# A nanobody against the acetone carboxylase gamma subunit

The target, the acetone carboxylase gamma subunit from Streptosporangiaceae: MSPVPKLVCLCGYIHDLSPIPDKGYVIFPDAAPEIILWPTKKQVDTDERTKAIVTKTGLLYECPDCGRLMWQKQGETEFRIYRPE

The starting binder, a nanobody (VHH): QVQLVESGGGLVQAGGTLKLSCAASGSISGFTLLAWYRQAPGKQRELVASIFSDGITSYADSVKGRFTISKDNAENTLYLRMNSLKPEDTAVYYCKAEDLFRRYGSEYWGQGTQVTVSS

Folding the sequences together gives this model.
């Protein structure tokens, strides 16, 4: 079993990542491959679809306390933190 | 947190049929990928069949045409129907639920059910 991580905002708020689904957002470029969202009905290469999901999507969490955004960009394991102006 | 419990394994003659069930303690509809794996003694765990949340399936070459994966979101249960069983299908079978959008903390495994196919 992989451990269930906690994502801590700089303000101290703790995002709970254990629920599936959780309150985050799945993010990918607008040019995201059709195979992720609307695969063709002919034949789907499921290994290719799995790889595309894993490599081309990211996660975003918005802190409800301070409004900071925490973004795990596609292909990255760490979250980058962005604050409102 | 979801717990997965497999059932339906047992001893069967070659050519026989078994249906495995994997009951989840919570909703399975949120997982992007559900799968069956198997592990024979002394070997690495290998993927047998998978089903995406939208119903698209995939099978290992060794089981294509013989095994069928399915799910019932209302019953929170994943199934594997195994026809034309061969001695080489003998293994412990595990179910797995995964959210592919996450890098960690997103996969859950059952404890396994033994399938033994006699010649």
């Amino acid at each position: 079993m992989s451990p269930v991580p906690k994502l801590v905002c700089l303000c101290g708020y703790i995002h709970d990542l254990s629920p599936i689904p959780d309150k985050g957002y799945v993010i990918f470029p607008d040019a995201a491959p059709e195979i992720i969202l609307w695969p063709t009905k002919k034949q789907v290469d499921t290994d290719e679809r799995t790889k595309a999901i894993v490599t081309k999507t990211g996660l975003l969490y918005e802190c409800p306390d301070c409004g900071r955004l925490m973004w795990q960009k596609q292909g990255e394991t760490e979250f980058r933190i962005y604050r409102p102006e | 947190q979801v717990q997965l419990v497999e059932s339906g394994g047992g001893l069967v003659q070659a050519g026989g049929t078994l249906k495995l069930s994997c009951a989840a303690s919570g909703s399975i509809s949120g997982f992007t990928l559900l799968a069956w794996y198997r592990q024979a003694p002394g070997k690495q765990r290998e993927l047998v069949a998978s089903i995406f949340s939208d119903g698209i399936t995939s099978y290992a070459d060794s089981v294509k045409g013989r095994f069928t994966i399915s799910k019932d979101n209302a019953e929170n249960t994943l199934y594997l129907r195994m026809n034309s069983l061969k001695p080489e299908d003998t293994a412990v079978y595990y179910c797995k639920a995964e959210d592919l959008f996450r890098r960690y903390g997103s996969e859950y495994w059952g404890q396994g059910t033994q399938v033994t196919v006699s010649s």

Residues are numbered sequentially along each chain, not by an antibody scheme. Every structure and every effect on binding described here was computed rather than measured.

The site included a target helix bearing T46, R49, T50 and I53, which met the binder's CDR2 and CDR3 loops. CDR2 also reached the target loop from P39 to V44. CDR3 extended to the target's N-terminal stretch and to the loop from L17 to D22, where CDR1 joined it. Each variant was made from, and compared with, the best design so far, called the reference. At first this was the starting nanobody.

## The target helix and its neighbouring loops

The first variant carried F52→L in CDR2, and its predicted effect was negative. In the reference, the binder's F52 lay against T46 and R49 of the target helix. With leucine there, the binder could not be placed reliably, so there were no new contacts to read. Leucine is still hydrophobic, which suggests that the size or flat face of the ring mattered.

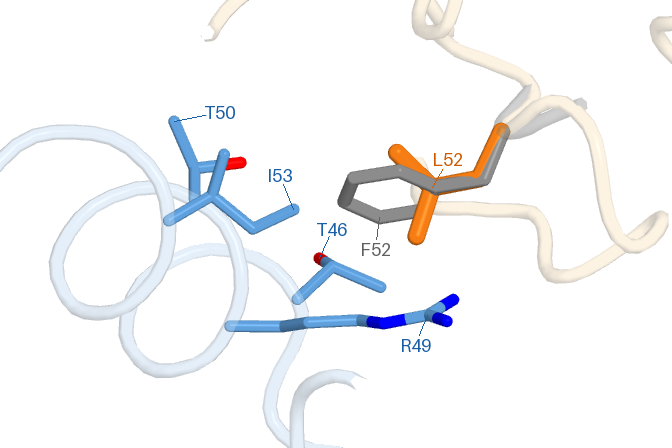
F52→L overlaid on the reference pose near target T46, R49, T50 and I53, with the old side chain gray, the new one orange and target residues blue. Here and below, any dashes link polar atoms that lie close in one sampled model; the text follows the consensus of the predictions, so the two can differ.

D99→Y, in CDR3, had an essentially neutral predicted effect and was not kept. Aspartate and tyrosine both rested against target I20, and the binder's Y108 gained a contact with that residue too. The negative charge at position 99 therefore seemed dispensable, and a ring offered no clear advantage.

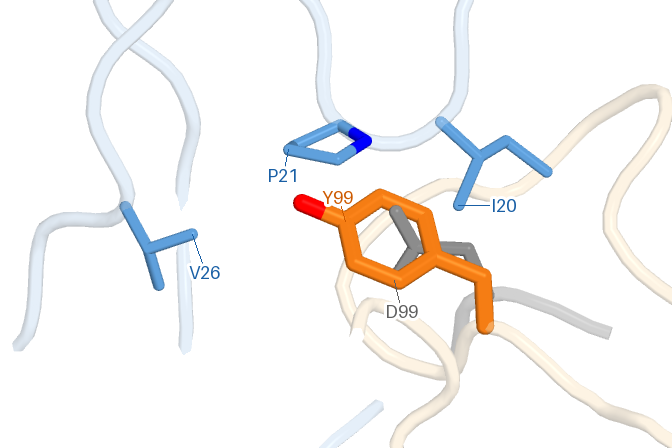
D99→Y beside target I20, P21 and V26.

G30→S, F52→L and L100→I came together, with a negative predicted effect. The binder's G30, in CDR1, had only grazed target I20 and P21, while its L100 had leaned on T50 and I53 of the helix. No dependable arrangement emerged for the variant. F52→L had already been unfavourable alone and could account for this, leaving the other two edits unjudged.

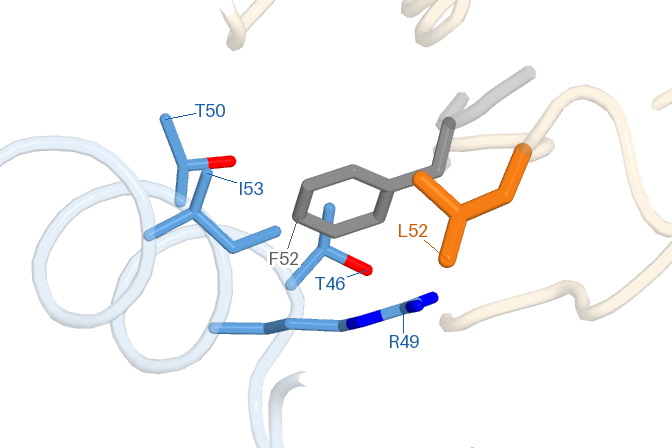
F52→L with target T46, R49, T50 and I53.

For I56→L in CDR2, the predicted effect was about neutral, and the reference stayed. Isoleucine had sat against target P39 and V44, whereas leucine made only a glancing contact with target R49. That particular fit to the loop was apparently not essential, at least with a similar hydrophobic side chain in place.

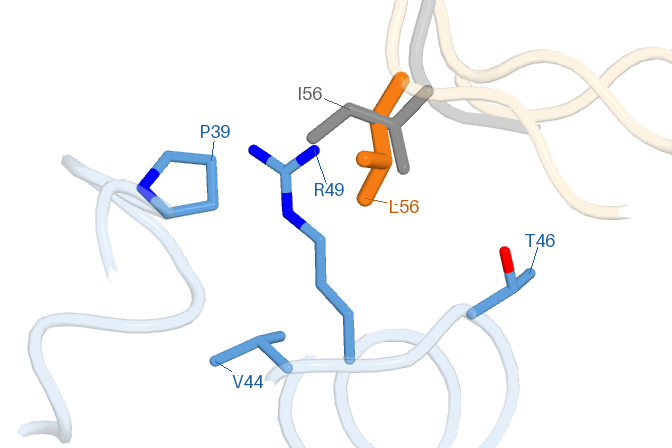
I56→L among target P39, V44, T46 and R49.

The predicted effect of combining F52→N, L100→D and G105→D was negative. The binder's F52 and L100 had covered part of the target helix, and its G105 had brushed target S2 and V4. The variant's position on the target was uncertain. Polar and charged groups are costly to remove from water, so they plausibly suited the helix poorly, although no edit was isolated.

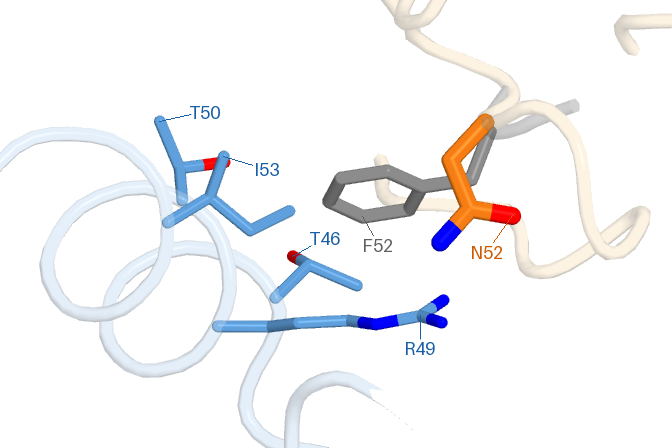
F52→N overlaid on the reference pose, with target T46, R49, T50 and I53.

## CDR3 and the target's loops

Y104→T left predicted binding about where it was and was not carried forward. The binder's tyrosine had touched target P5. Threonine found no lasting partner, while the binder's L100 picked up target V54. Perhaps the tyrosine contributed little in this design, or the added helix contact offset its loss.

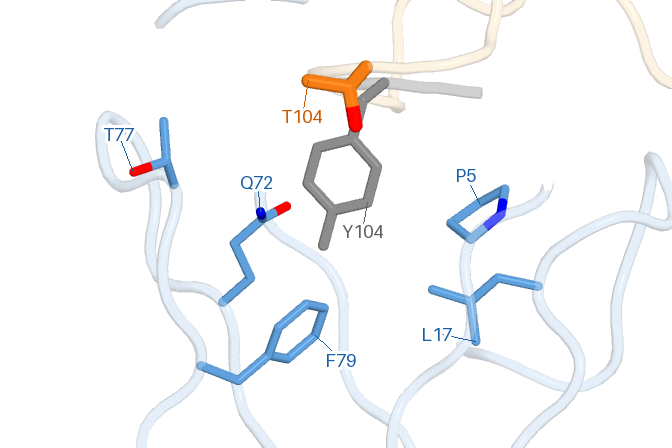
Y104→T near target P5, L17, Q72 and F79.

R102→F had a negative predicted effect. The binder's arginine had hydrogen-bonded to the backbone of target L17 and P19, lain along I20 and formed a salt bridge with D22. The phenylalanine variant gave no trustworthy complex. A phenyl ring can cover hydrophobic surface but offers neither a charge nor hydrogen-bond donors, so the loss of polar interactions was the likely cause.

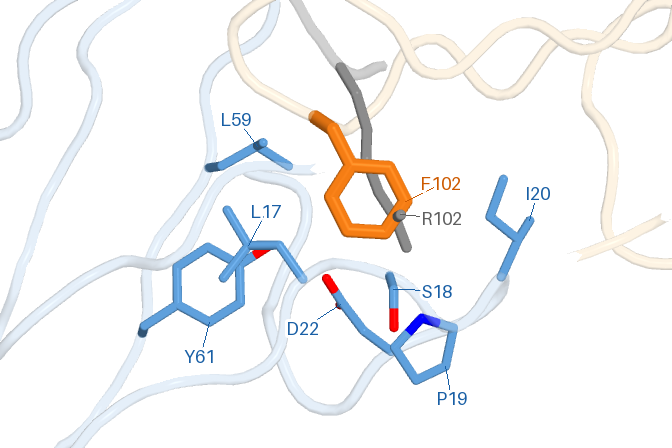
R102→F overlaid on the reference pose, with target L17, P19, I20 and D22.

With G30→D, L100→G and Y108→F together, the predicted effect was negative. In the reference, these binder positions lay by target I20 and P21, the helix, and target M1, respectively. Their new contacts could not be established. Glycine at 100 removes a hydrophobic side chain and loosens the backbone, a reasonable explanation, but either accompanying edit could have contributed.

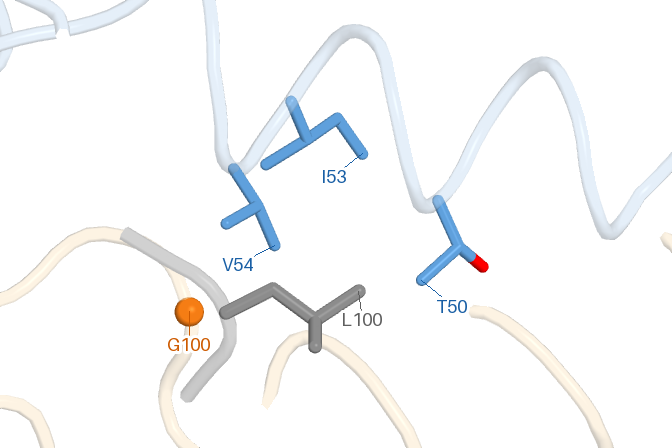
L100→G overlaid on the reference pose, with target T50, I53 and V54.

The next variant joined G30→W, F52→T and R102→Y, and the predicted effect was negative. It gave up both the ring against target T46 and R49 and the charge paired with target D22, while adding bulk near target I20. No reliable binding geometry was found. Positions 52 and 102 had each been sensitive to a single edit, so either may have been responsible.

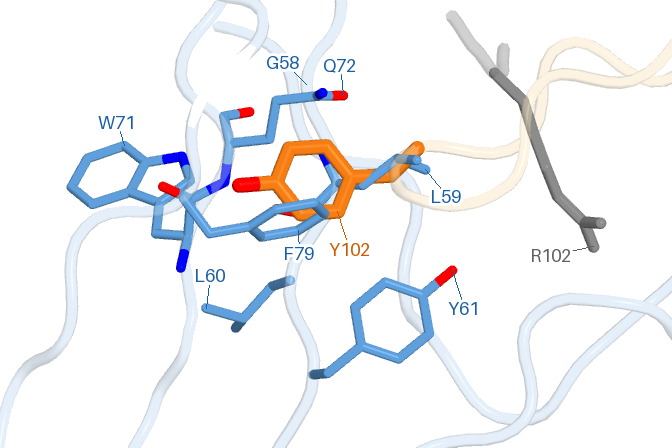
R102→Y overlaid on the reference pose, with target L59, Y61, Q72 and F79.

R103→G was roughly neutral in its predicted effect, so the reference stood. The arginine had donated a hydrogen bond to the backbone of target T57, and glycine held no consistent contact. Elsewhere, the binder's Y59 met target Q43 and its Y104 met target L17, which may have compensated. Unlike its neighbour at 102, this arginine appeared replaceable.

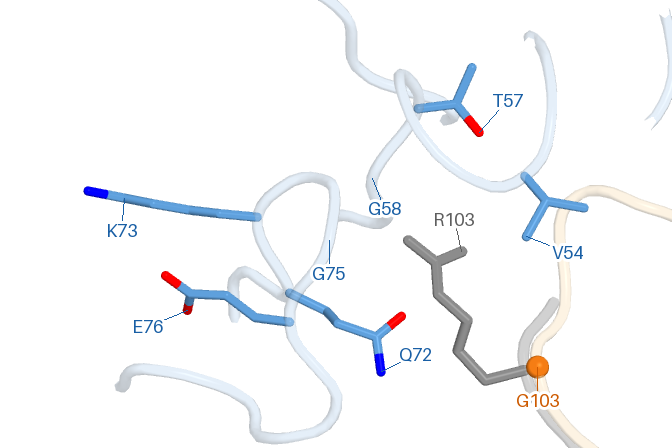
R103→G near target V54, T57 and Q72.

On its own, R102→W gave a negative predicted effect. The arginine's contacts with the target loop from L17 to D22 had no readable replacement, because the binder's placement became uncertain. Tryptophan is large and can donate a hydrogen bond, but it is uncharged. Together with the phenylalanine result, this suggested that aromatic bulk could not stand in for arginine's charged, hydrogen-bonding tip.

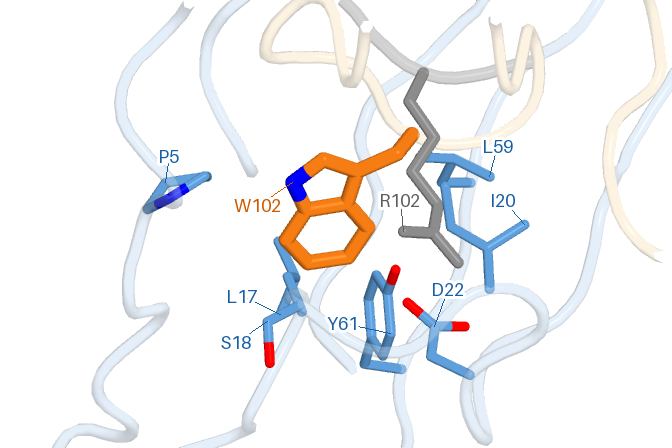
R102→W overlaid on the reference pose, with target L17, I20, D22 and Y61.

## CDR2 and the target's N-terminal stretch

A variant with F52→L, Y104→I and G105→N had a negative predicted effect. The original residues had met the target helix, target P5 and, faintly, target S2 and V4. Where their replacements sat could not be determined. Losing the ring at 52 was again a sufficient explanation, so the result said little about the two CDR3 edits.

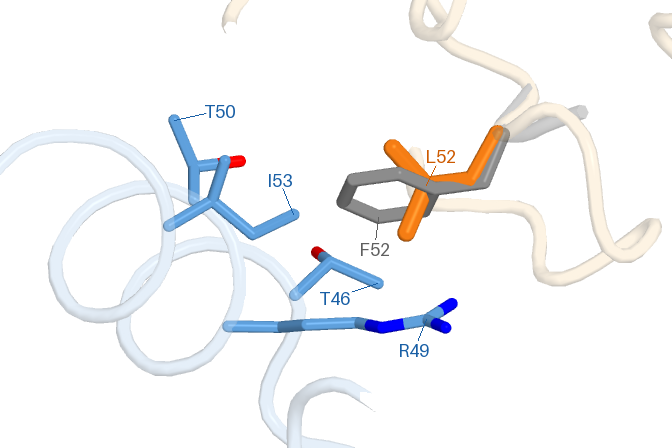
F52→L overlaid on the reference pose, beside target T46, R49, T50 and I53.

For I56→R, the predicted effect was negative. Isoleucine had nestled against target P39 and V44, and the arginine variant settled into no convincing complex. Since leucine had been tolerated, length or charge was the likelier problem. Target K41, K42 and R49 lay nearby and might have repelled another positive group.

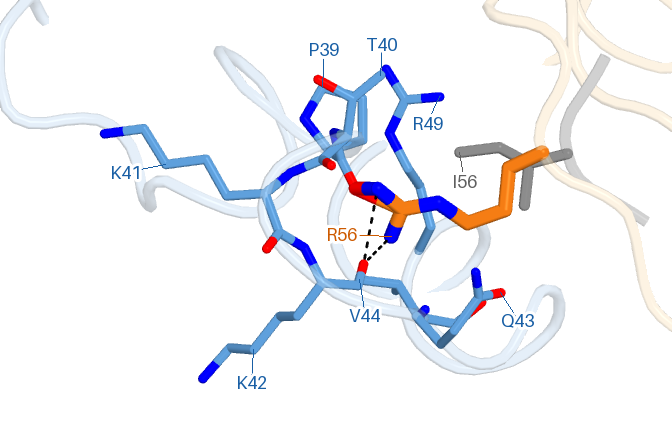
I56→R among target P39, K41, K42, V44 and R49.

Y104→W had a positive predicted effect and became the new reference. Where tyrosine had touched only target P5, tryptophan reached target V4, P5, L17, L59 and F79. Its larger double ring probably covered a hydrophobic patch that tyrosine had left mostly unused. This also fitted the neutral result with threonine: a position can tolerate a smaller side chain and still reward a larger one.

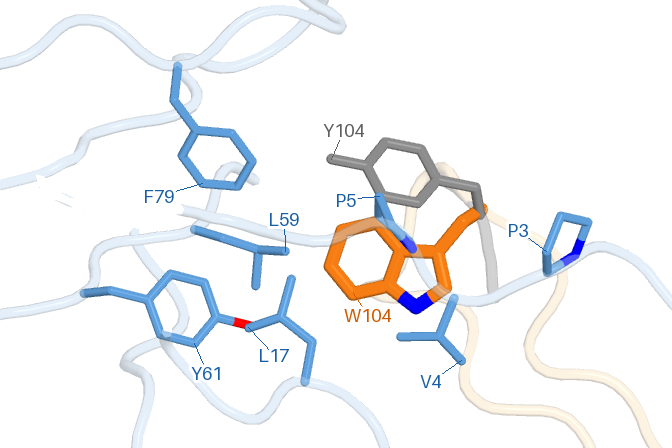
Y104→W with target V4, P5, L17, L59 and F79.

F31→Y, S58→G and G105→N, added to that reference, had a large positive predicted effect, and all three were kept. The ring at 31 stayed against target I20. The binder's S58 had hydrogen-bonded to target T46 and the V44 backbone, which glycine merely skimmed. At 105, glycine had grazed target S2, whereas asparagine lay against target M1 and made a backbone-to-backbone hydrogen bond with S2.

Contacts also shifted nearby. The binder's S50 replaced its L33 against target T46, and the binder's T57 gained main-chain hydrogen bonds with the backbone of target K42 and V44. A flexible glycine may have let CDR2 line up along that loop, but the gain could not be assigned to any one edit.

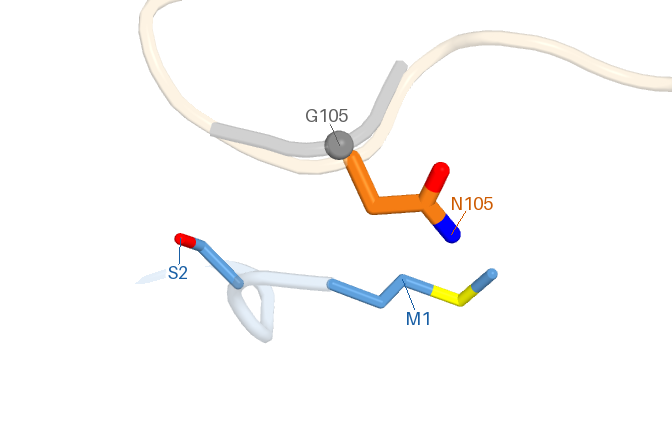
G105→N beside target M1 and S2.

## Target Q72 and the flanks of the site

The predicted effect of R103→T was positive, and the edit joined the reference. Arginine had by now been hydrogen-bonding to the backbone of target V54 and T57 and resting against Q72. Threonine exchanged these for a hydrogen bond to target Q72. A short side chain loses less freedom when held in place, which might explain the gain, while glycine, neutral in an earlier design, had no hydroxyl to offer.

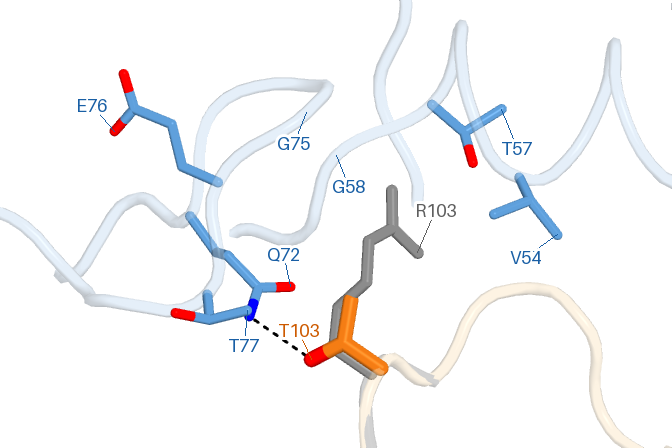
R103→T near target V54, T57 and Q72.

Together, T57→S, W104→Y and N105→G had a large negative predicted effect. Binder position 57 lost its backbone pairing with target K42 and V44 and only brushed T46. Tyrosine at 104 kept target V4, L17 and L59 and hydrogen-bonded to Y61, but lost P5. Glycine at 105 gave up target M1 and S2 for a faint touch on P3. Both flanks seemed to loosen at once, and each edit's share remained unknown.

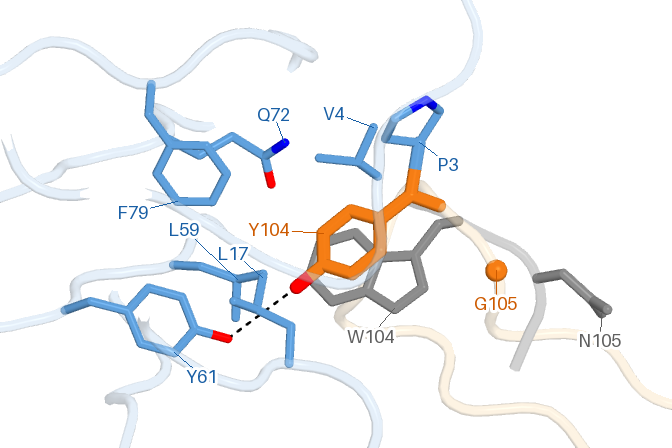
W104→Y and N105→G with target P3, V4, L17, L59 and Y61.

Y59→Q, in CDR2, made little predicted difference and was not adopted. The tyrosine had rested on target Q43, while glutamine only skirted target Q43 and T46. The binder's F52 gained a contact with target V44, which may have balanced a small loss.

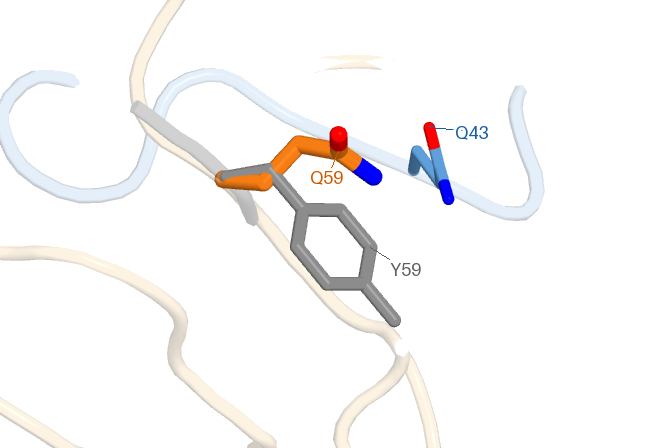
Y59→Q beside target Q43.

With Y31→F, T103→R and E107→D, the predicted effect was negative. Either ring at 31 lay on target I20. Arginine at 103 returned to the backbone of target V54 and T57 in place of the hydrogen bond to Q72. The shorter acid at 107 almost lost hold of target M1, and the binder's L33 regained target T46. The outcome agreed with the earlier preference for threonine at 103, though the other edits may have contributed.

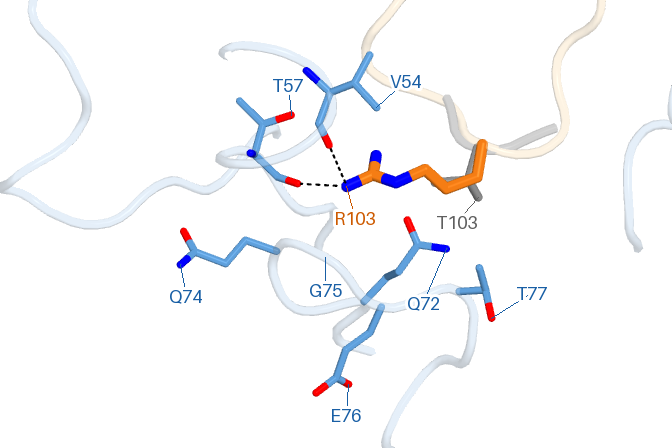
T103→R with target V54, T57 and Q72.

## The whole interface

The best design carried F31→Y, S58→G, R103→T, Y104→W and G105→N: QVQLVESGGGLVQAGGTLKLSCAASGSISGYTLLAWYRQAPGKQRELVASIFSDGITGYADSVKGRFTISKDNAENTLYLRMNSLKPEDTAVYYCKAEDLFRTWNSEYWGQGTQVTVSS

Its predicted binding was far better than that of the starting nanobody, with moderate confidence in the modelled interface.

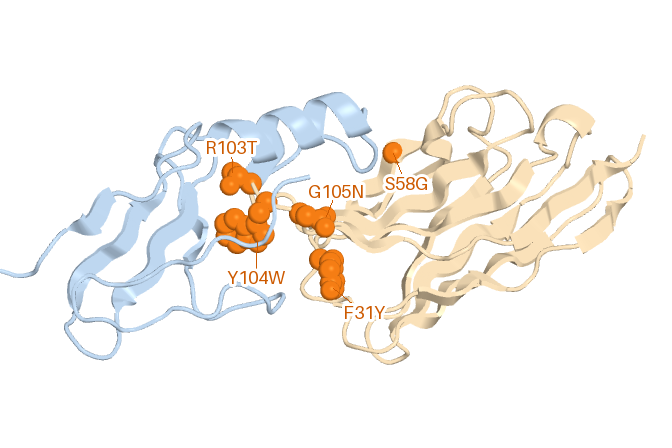
The final complex, with the target pale blue, the binder pale orange and side chains that differ from the start shown as orange spheres.

The predictions favoured a binder that covered the target helix with an aromatic ring at 52 and paired with target D22 through arginine at 102. Hydrophobic L100 and F101 also lay on the helix, and the binder's D54 formed a salt bridge with target R49, though none of these three was edited alone. Tryptophan was preferred at 104, over the patch of target V4, P5, L17 and L59, and threonine at 103, beside target Q72. Y31, G58 and N105 were favoured as a set, accompanied by backbone hydrogen bonds to target S2, K42 and V44.

Binder positions 59 and 99 tolerated the replacements tried, and 56 accepted either isoleucine or leucine. The predictions argued against removing the ring at 52, putting an aromatic residue at 102 or placing arginine at 56. Less certainly, because they came only in combinations, they also disfavoured aspartate or glycine at 100 and edits that broke the backbone pairing on the flanks.